The starting design is a 65-residue minibinder set against a DUF6265 domain-containing protein from unclassified Betaproteobacteria. The target sequence may be just one domain of that protein.

Target: MANAHDSRVLRARIIATALLLMLGQSAVAQAPNASDSKSDAKPSTPPLTLESLGWLEGCWRGAVNQREFREHWLPLRGGMIVGAGHTVLQDKTQDFEYMRIEARLDGIYYVVAPSGKAETAFKLATITDDGHGTEFTFANGVDEFPQRIVYRRGGEGWLYASVEGKLNGEERKVIYPMRRIGCESGELIVK

Starting design: SIEEDAEKLADAIAEYVRRTPGSPAARAIRQEVIEQAILQFMMDHDVSAETAREKIRKYYPGLDD

Here is the predicted structure of the unmutated complex.
Amino acid sequence: MANAHDSRVLRARIIATALLLMLGQSAVAQAPNASDSKSDAKPSTPPLTLESLGWLEGCWRGAVNQREFREHWLPLRGGMIVGAGHTVLQDKTQDFEYMRIEARLDGIYYVVAPSGKAETAFKLATITDDGHGTEFTFANGVDEFPQRIVYRRGGEGWLYASVEGKLNGEERKVIYPMRRIGCESGELIVK
Amino acid sequence: SIEEDAEKLADAIAEYVRRTPGSPAARAIRQEVIEQAILQFMMDHDVSAETAREKIRKYYPGLDD
């Protein structure tokens, strides 16, 4: 397969939303939020371990406007956490992907295969606990958006999956909020 | 503080809404931008969407318009 496939497929899931946000995001995104330089004092930086991601196991569902997304993650077994993502827009599949988080000799990697095609790997760079949630940042050094994939565990069954990085020279972020659900029932699970 | 952040975000949203066109296409973009900003507020303070909107609405009652 040509190397262009992994770039275009990964960006296909994100680009529709990112293009919409490019025109307006900087005006509102510059609004002060809370991290006014004091948040760097937090001491709880958990070790970079695959076990620290075990909470991801289970099923997650979210929606923003007419875009619905799901992520289903298998239990940590055999040095790996395997998952799948699915995005539906207006009752049509927009994208799907297979993922895994695995330990390698030099770190923990988030590996994504958009539409089952060529893989892209992101190395776990930081785990940050700011008292409101735990944030897992996976990064790679390529010059193609996104350069970072972020999973944030919030309270009350919240998961925030985000993609970040430079797109056409500007920093962009797209957040996919999800709630924990029962895998069979589809009902929200708070906790 | 969450109250100070809610007021600042509400002010930024109100200004953004005032400055952007009202066409259907532009409104869709505006809605996505506002939603992402609210999501960031939810992440920063670990609150629900309902709580975030309630706090912002205190300083920008037109949030849901």

The binder's second helix makes most of the contacts. Near its beginning, I29 and V33 lie against the target's hydrophobic stretch from L20 to V28, and E32 pairs with target N65 and R67. Further along, Q36, L39, M42 and M43 meet target strands bearing R152, W158, Y160, V174, I175 and P177, and D46 in the following loop reaches the backbone of target G155. The first helix adds contacts from K8, A12 and Y16 to the target between G24 and P32.

None of these binders has been made or assayed, so every structure and every effect on binding is a computed prediction. Each variant is compared with its parent, the best design up to that point.

D5T replaces a first-helix aspartate that only grazes target P32 and N33. Predicted affinity is essentially unchanged, and the starting design remains the parent. The threonine makes no lasting contact, which suggests that the charge at this peripheral position was contributing little.

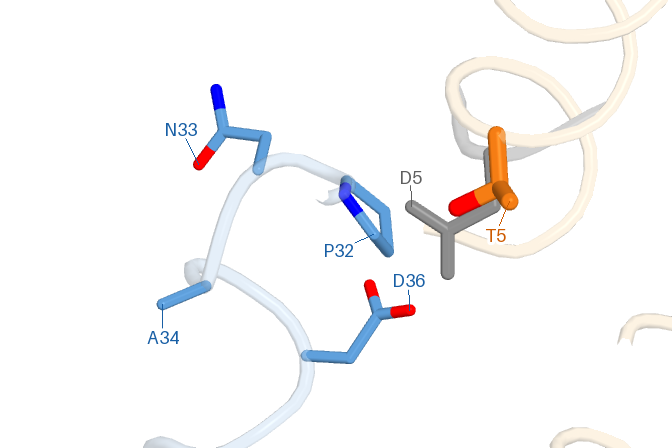
D5T near target P32, N33, A34 and D36, with the old side chain in gray, the new one in orange and target residues in blue. Only one of the repeated predictions is pictured each time, with dashes for its possible hydrogen bonds; the text goes by what most predictions agree on, which may be fewer bonds.

A12K+I29Q alters both helices: A12 rests on target A31, and I29 on target L20 and L23. The variant ranks about level with the parent and is not kept. K12 forms a salt bridge with target D36, while Q29 holds on to L23 but loses L20. A new charge pair may be offsetting poorer hydrophobic packing, or neither swap may matter much.

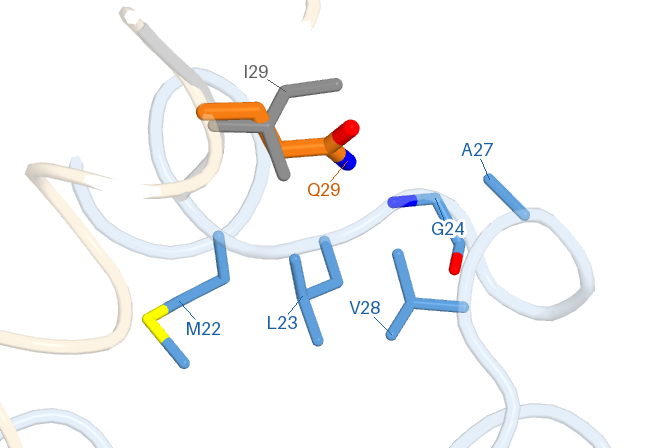
I29Q beside target L23, G24, A27 and V28, with the old binder laid onto the new pose.

L9F puts an aromatic ring in the first helix, where the leucine brushes target V28 and A31. This variant is predicted to bind more tightly and becomes the parent. F9 itself has no steady contact with the target, though binder E32 now packs against target L20. The ring may change how the two helices settle together, but the contacts do not establish a cause.

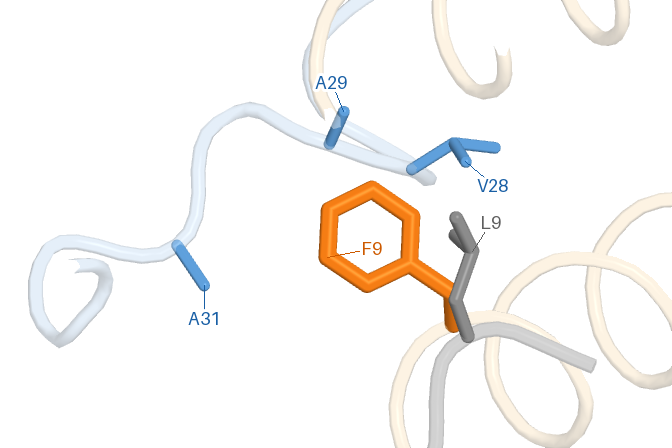
L9F with target V28, A29 and A31.

A12Y+M42Y introduces two tyrosines. In the parent, A12 is only lightly in touch with target A27 and V28, and M42 lies against target W158. The result is a large predicted loss, and the pair is dropped. The complex no longer has a reliable pose, so there are no new contacts to read. Either ring could be crowding the interface, and the blame cannot be assigned to one.

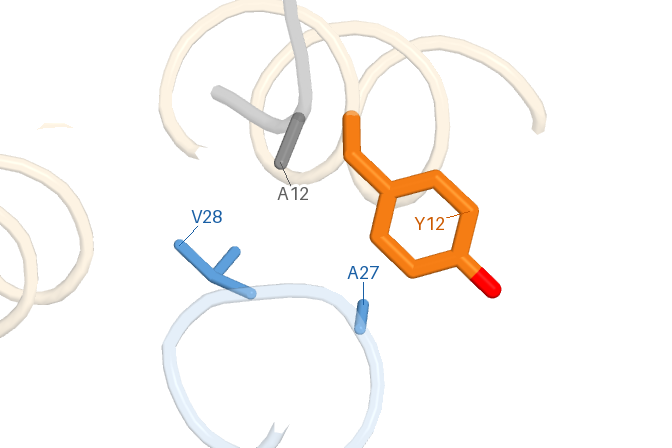
A12Y near target A27 and V28, with the variant laid onto the parent's pose.

Q36K changes the middle of the second helix, where the glutamine packs against target V174 and I175 and hydrogen-bonds to the I175 backbone. Predicted affinity falls steeply, and the parent stays. The variant cannot be placed on the target with confidence. A neutral amide suits the exposed backbone of a strand, whereas lysine probably fits that bond poorly and brings a positive charge among hydrophobic residues, close to target K173.

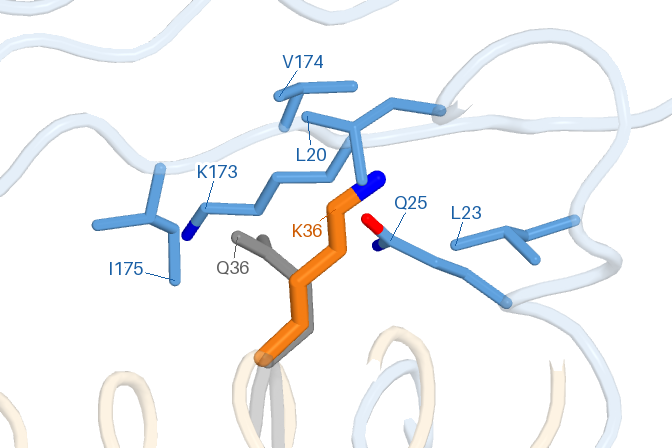
Q36K among target L20, K173, V174 and I175, with the variant laid onto the parent's pose.

E32Y+L39F makes two second-helix positions aromatic. E32 touches target L20, hydrogen-bonds to N65 and forms a salt bridge with R67, while L39 sits on target I175 and P177. The variant ranks worse and is set aside. Y32 packs against L20 and L21 but gives up both polar interactions, and F39 adds target V64 to the leucine's contacts. The extra hydrophobic contact apparently does not make up for the lost polar pairing, although bulk at 39 could also be a cost.

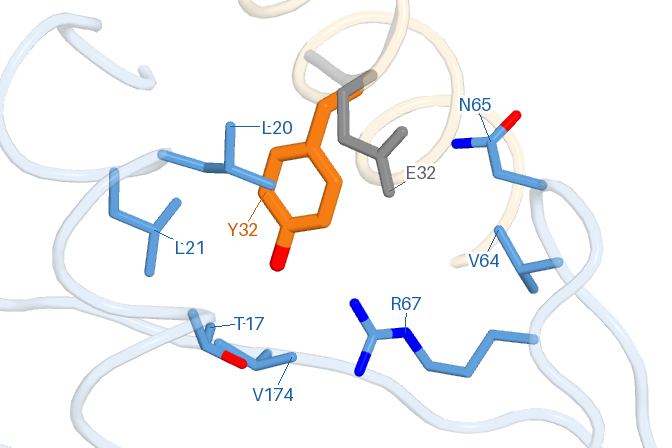
E32Y with target L20, L21, N65 and R67.

Q36M+H45W replaces the glutamine bonded to the target's I175 backbone, along with a histidine at the end of the second helix that just reaches target H132. The pair is predicted to bind far more weakly and is discarded. No dependable pose emerges. Methionine is close to glutamine in size but lacks its amide, making the lost hydrogen bond a plausible cause. The tryptophan's share is unknown.

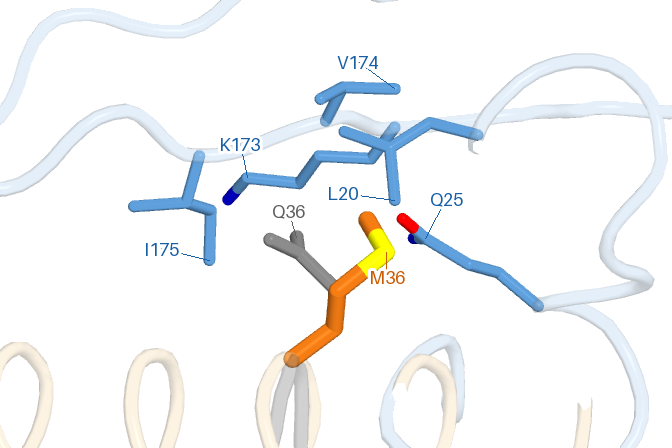
Q36M near target K173, V174 and I175, with the variant laid onto the parent's pose.

A37G removes a second-helix methyl group that packs against target V28. The variant ranks far worse, leaving the parent in place. G37 makes no steady contact, and new contacts from binder Y16 to target G24 and S26, and from binder I29 to G24, do not compensate. Glycine tends to destabilize helices, so the swap may loosen the main binding helix as well as remove a small hydrophobic contact.

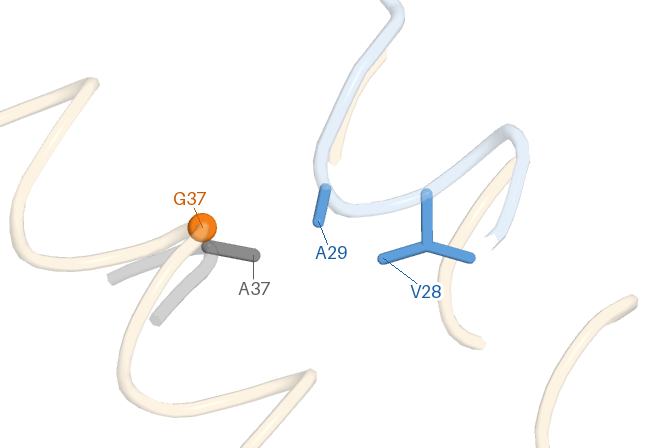
A37G beside target V28 and A29.

Q36I puts a branched hydrophobic side chain in place of the glutamine that meets target V174 and I175. Predicted affinity drops sharply, and the swap is rejected. Again the binder's placement is uncertain. Lysine and isoleucine each give a large predicted loss on their own, and the methionine variant agrees, so this site seems to need glutamine's combination of reach and neutral hydrogen bonding.

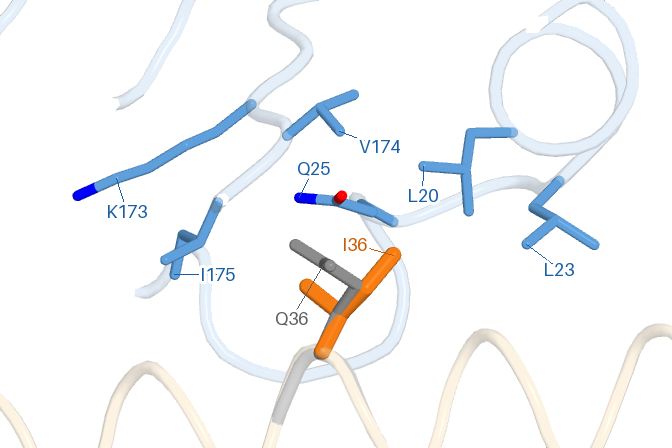
Q36I near target K173, V174 and I175, with the variant laid onto the parent's pose.

L39A shortens the second-helix side chain resting on target I175 and P177. It brings a predicted gain, and the design with L9F+L39A becomes the parent. The alanine still touches both residues, and the pose shifts. Binder E35 gains contact with target N65, while binder M42 reaches target P177 and hydrogen-bonds through its backbone to target Y160. In exchange, binder Q36 stops packing on I175, binder M43 loses its backbone bond to target R152, and binder D46 leaves target H132. A small residue probably lets the helix seat better on the strands, which also fits the weaker prediction for the variant containing F39.

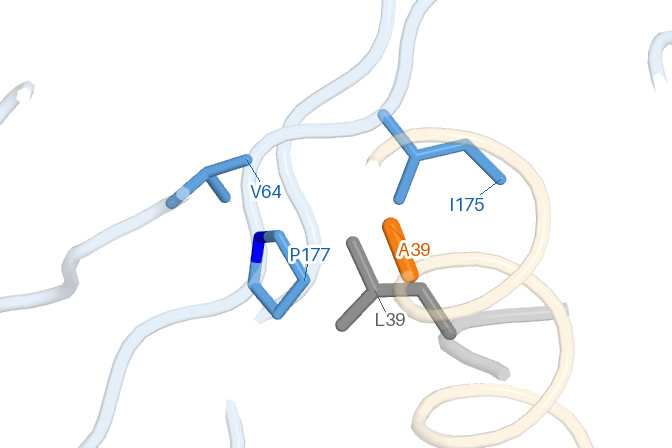
L39A with target V64, I175 and P177.

Y16D+D46P changes the first helix and the loop after the second. Y16 has no steady target contact in this parent. D46 hydrogen-bonds to the target's G155 backbone and Y160, packs on W158, and bonds to W158 through its own backbone. The variant is predicted to bind more weakly and is not carried forward. D16 makes no lasting contact either, and P46 retains only the W158 packing. In the shifted pose, binder E35 pairs with target R67 and binder I38 meets target V64. Proline has neither a carboxylate nor a backbone NH, a likely reason for the loss, though Y16D may contribute.

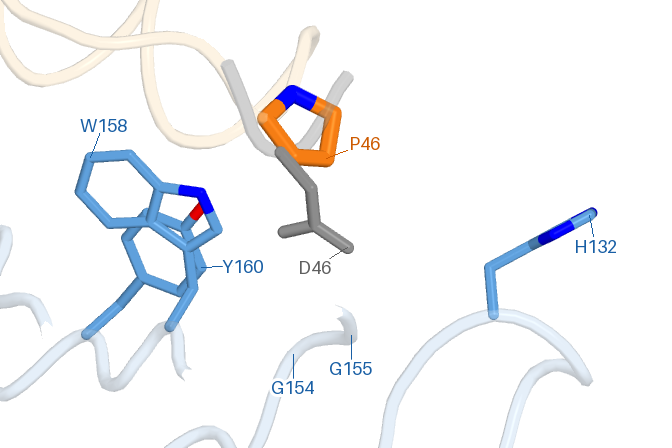
D46P with target G155, W158 and Y160.

M43L+D46I replaces that same hydrogen-bonding aspartate and the methionine that lies across target R152, Y160 and I175. A large predicted loss follows, and the parent is retained. L43 keeps Y160 and I175 but no longer reaches R152, and I46 only packs on W158. The pose moves, adding a salt bridge from binder E35 to target R67 and breaking the bond from binder M42 to target Y160. Both variants with a nonpolar residue at 46 lose its hydrogen bonds and rank lower, and the shorter leucine may add to the cost here.

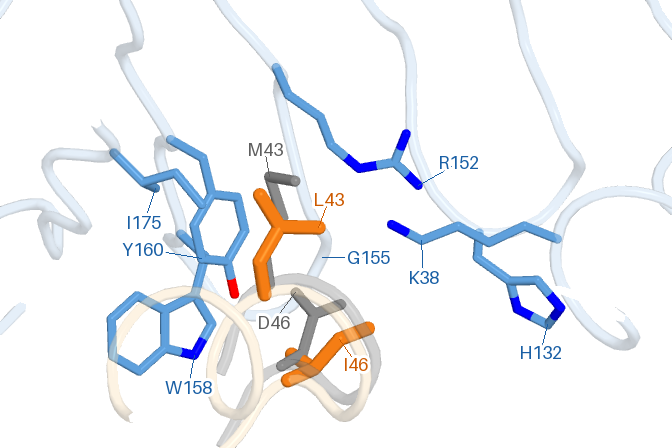
M43L+D46I with target R152, G155, W158, Y160 and I175.

V47I+D65Q changes a loop valine that skims target W158 and the binder's C-terminal aspartate, which has no steady target contact. The variant ranks much worse and is dropped. I47 grazes target Y160, and Q65 still makes no lasting contact. As the pose shifts, binder M42 packs on Y160 and binder D46 on target H132, but the contacts gained with L39A at binder E35 and M42 disappear. The contacts do not explain why such mild swaps should cost so much.

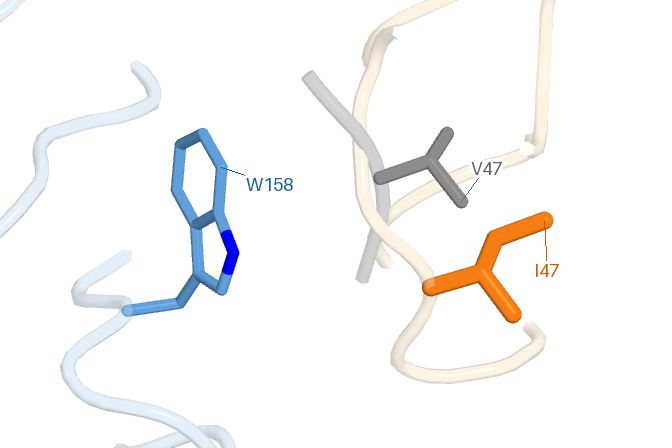
V47I beside target W158.

I13R places a charge in the first helix, at an isoleucine with no steady target contact. Predicted affinity falls a long way, so the parent stands. R13 only brushes target G24. The pose changes, with binder M42 packing on target Y160 and the same E35 and M42 contacts lost as in the previous variant. I13 may belong to the binder's own hydrophobic core, where an arginine would disturb the helices.

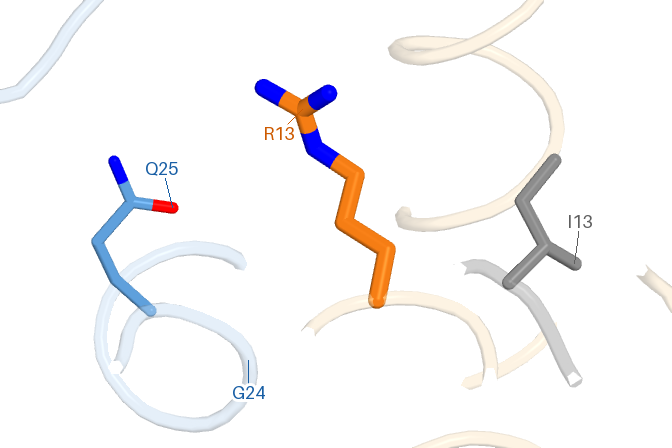
I13R near target G24 and Q25, with the old binder laid onto the new pose.

D5R reverses the charge at a first-helix position that, in this parent, makes no steady contact with the target. The variant is predicted to bind more weakly and is not kept. R5 hydrogen-bonds to the backbone of target P32, and in the shifted pose binder V33 meets target G24 and binder M42 packs on target Y160. However, M42 and binder D46 both lose their hydrogen bonds to Y160, and D46 stops packing on target W158. Threonine here made little difference in the starting design, so the cost probably comes from arginine drawing the binder out of position rather than from removing the aspartate.

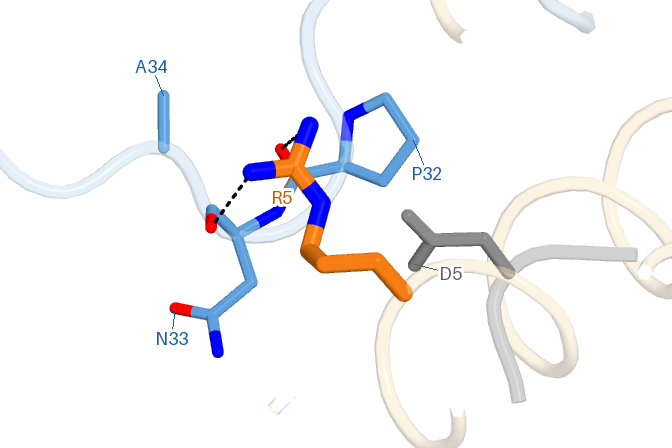
D5R with target P32, N33 and A34.

Q31R+D46E changes a second-helix glutamine in slight contact with target N65 and lengthens the loop aspartate that engages target G155, W158 and Y160. Predicted affinity rises, and both swaps are kept. R31 still only grazes N65. E46 preserves the bond to the G155 backbone and the W158 packing, and adds contact with target G154. It lacks the aspartate's hydrogen bonds to W158 and Y160, and binder M42 also loses its bond to Y160, so those bonds appear dispensable. The longer acid may fit this site better, but neither swap was tried alone, and R31 could be contributing.

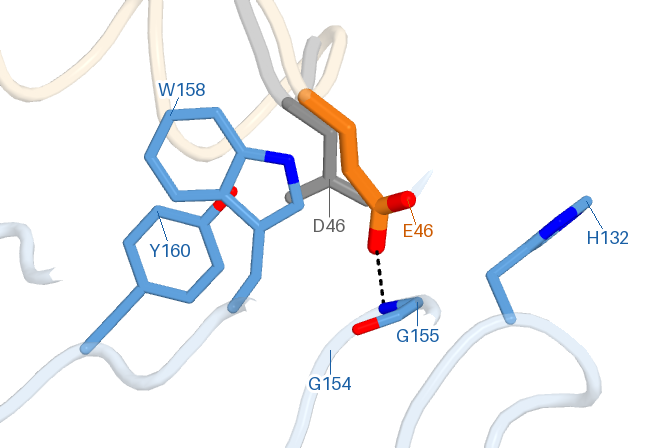
D46E with target G154, G155, W158 and Y160.

The best design overall carries L9F+Q31R+L39A+D46E. It ranks far better than the starting design, and its interface is predicted with confidence.

Final design: SIEEDAEKFADAIAEYVRRTPGSPAARAIRREVIEQAIAQFMMDHEVSAETAREKIRKYYPGLDD

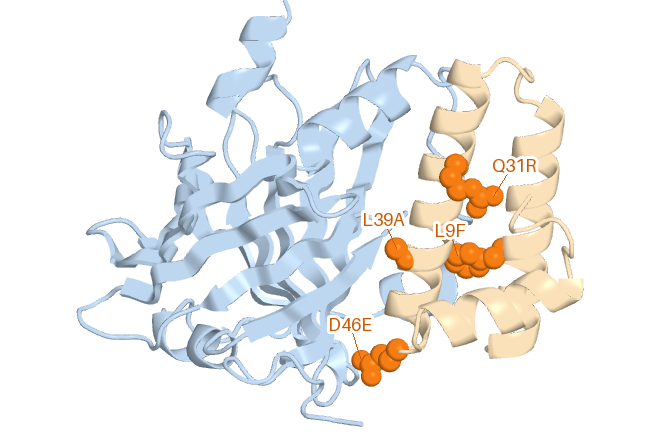
The whole final complex, with the target in pale blue, the binder in pale orange and the side chains that differ from the start as orange spheres.

For this target, the predictions favor a binder whose second helix and following loop carry the interface. The clearest preference is for glutamine at binder position 36, bonded to the target's I175 backbone. Position 39 does best with a small side chain over target I175 and P177, and alanine at 37 is strongly preferred to glycine. Evidence from paired swaps is less direct, but it supports glutamate at 32 for target N65 and R67, flexible methionines at 42 and 43 across target W158, P177, R152, Y160 and I175, and an acid at 46 that reaches the target's G155 backbone. In the first helix, phenylalanine at 9 and isoleucine at 13 are favored, though neither holds a steady target contact.

The predictions weigh against lysine or hydrophobic replacements at 36, nonpolar residues at 46, and arginine at 5 or 13. Every variant that adds an aromatic ring to the second helix ranks lower, although each carries two swaps. A new contact at the edge of the interface is worth pursuing only if the second helix stays well seated on the target's strands.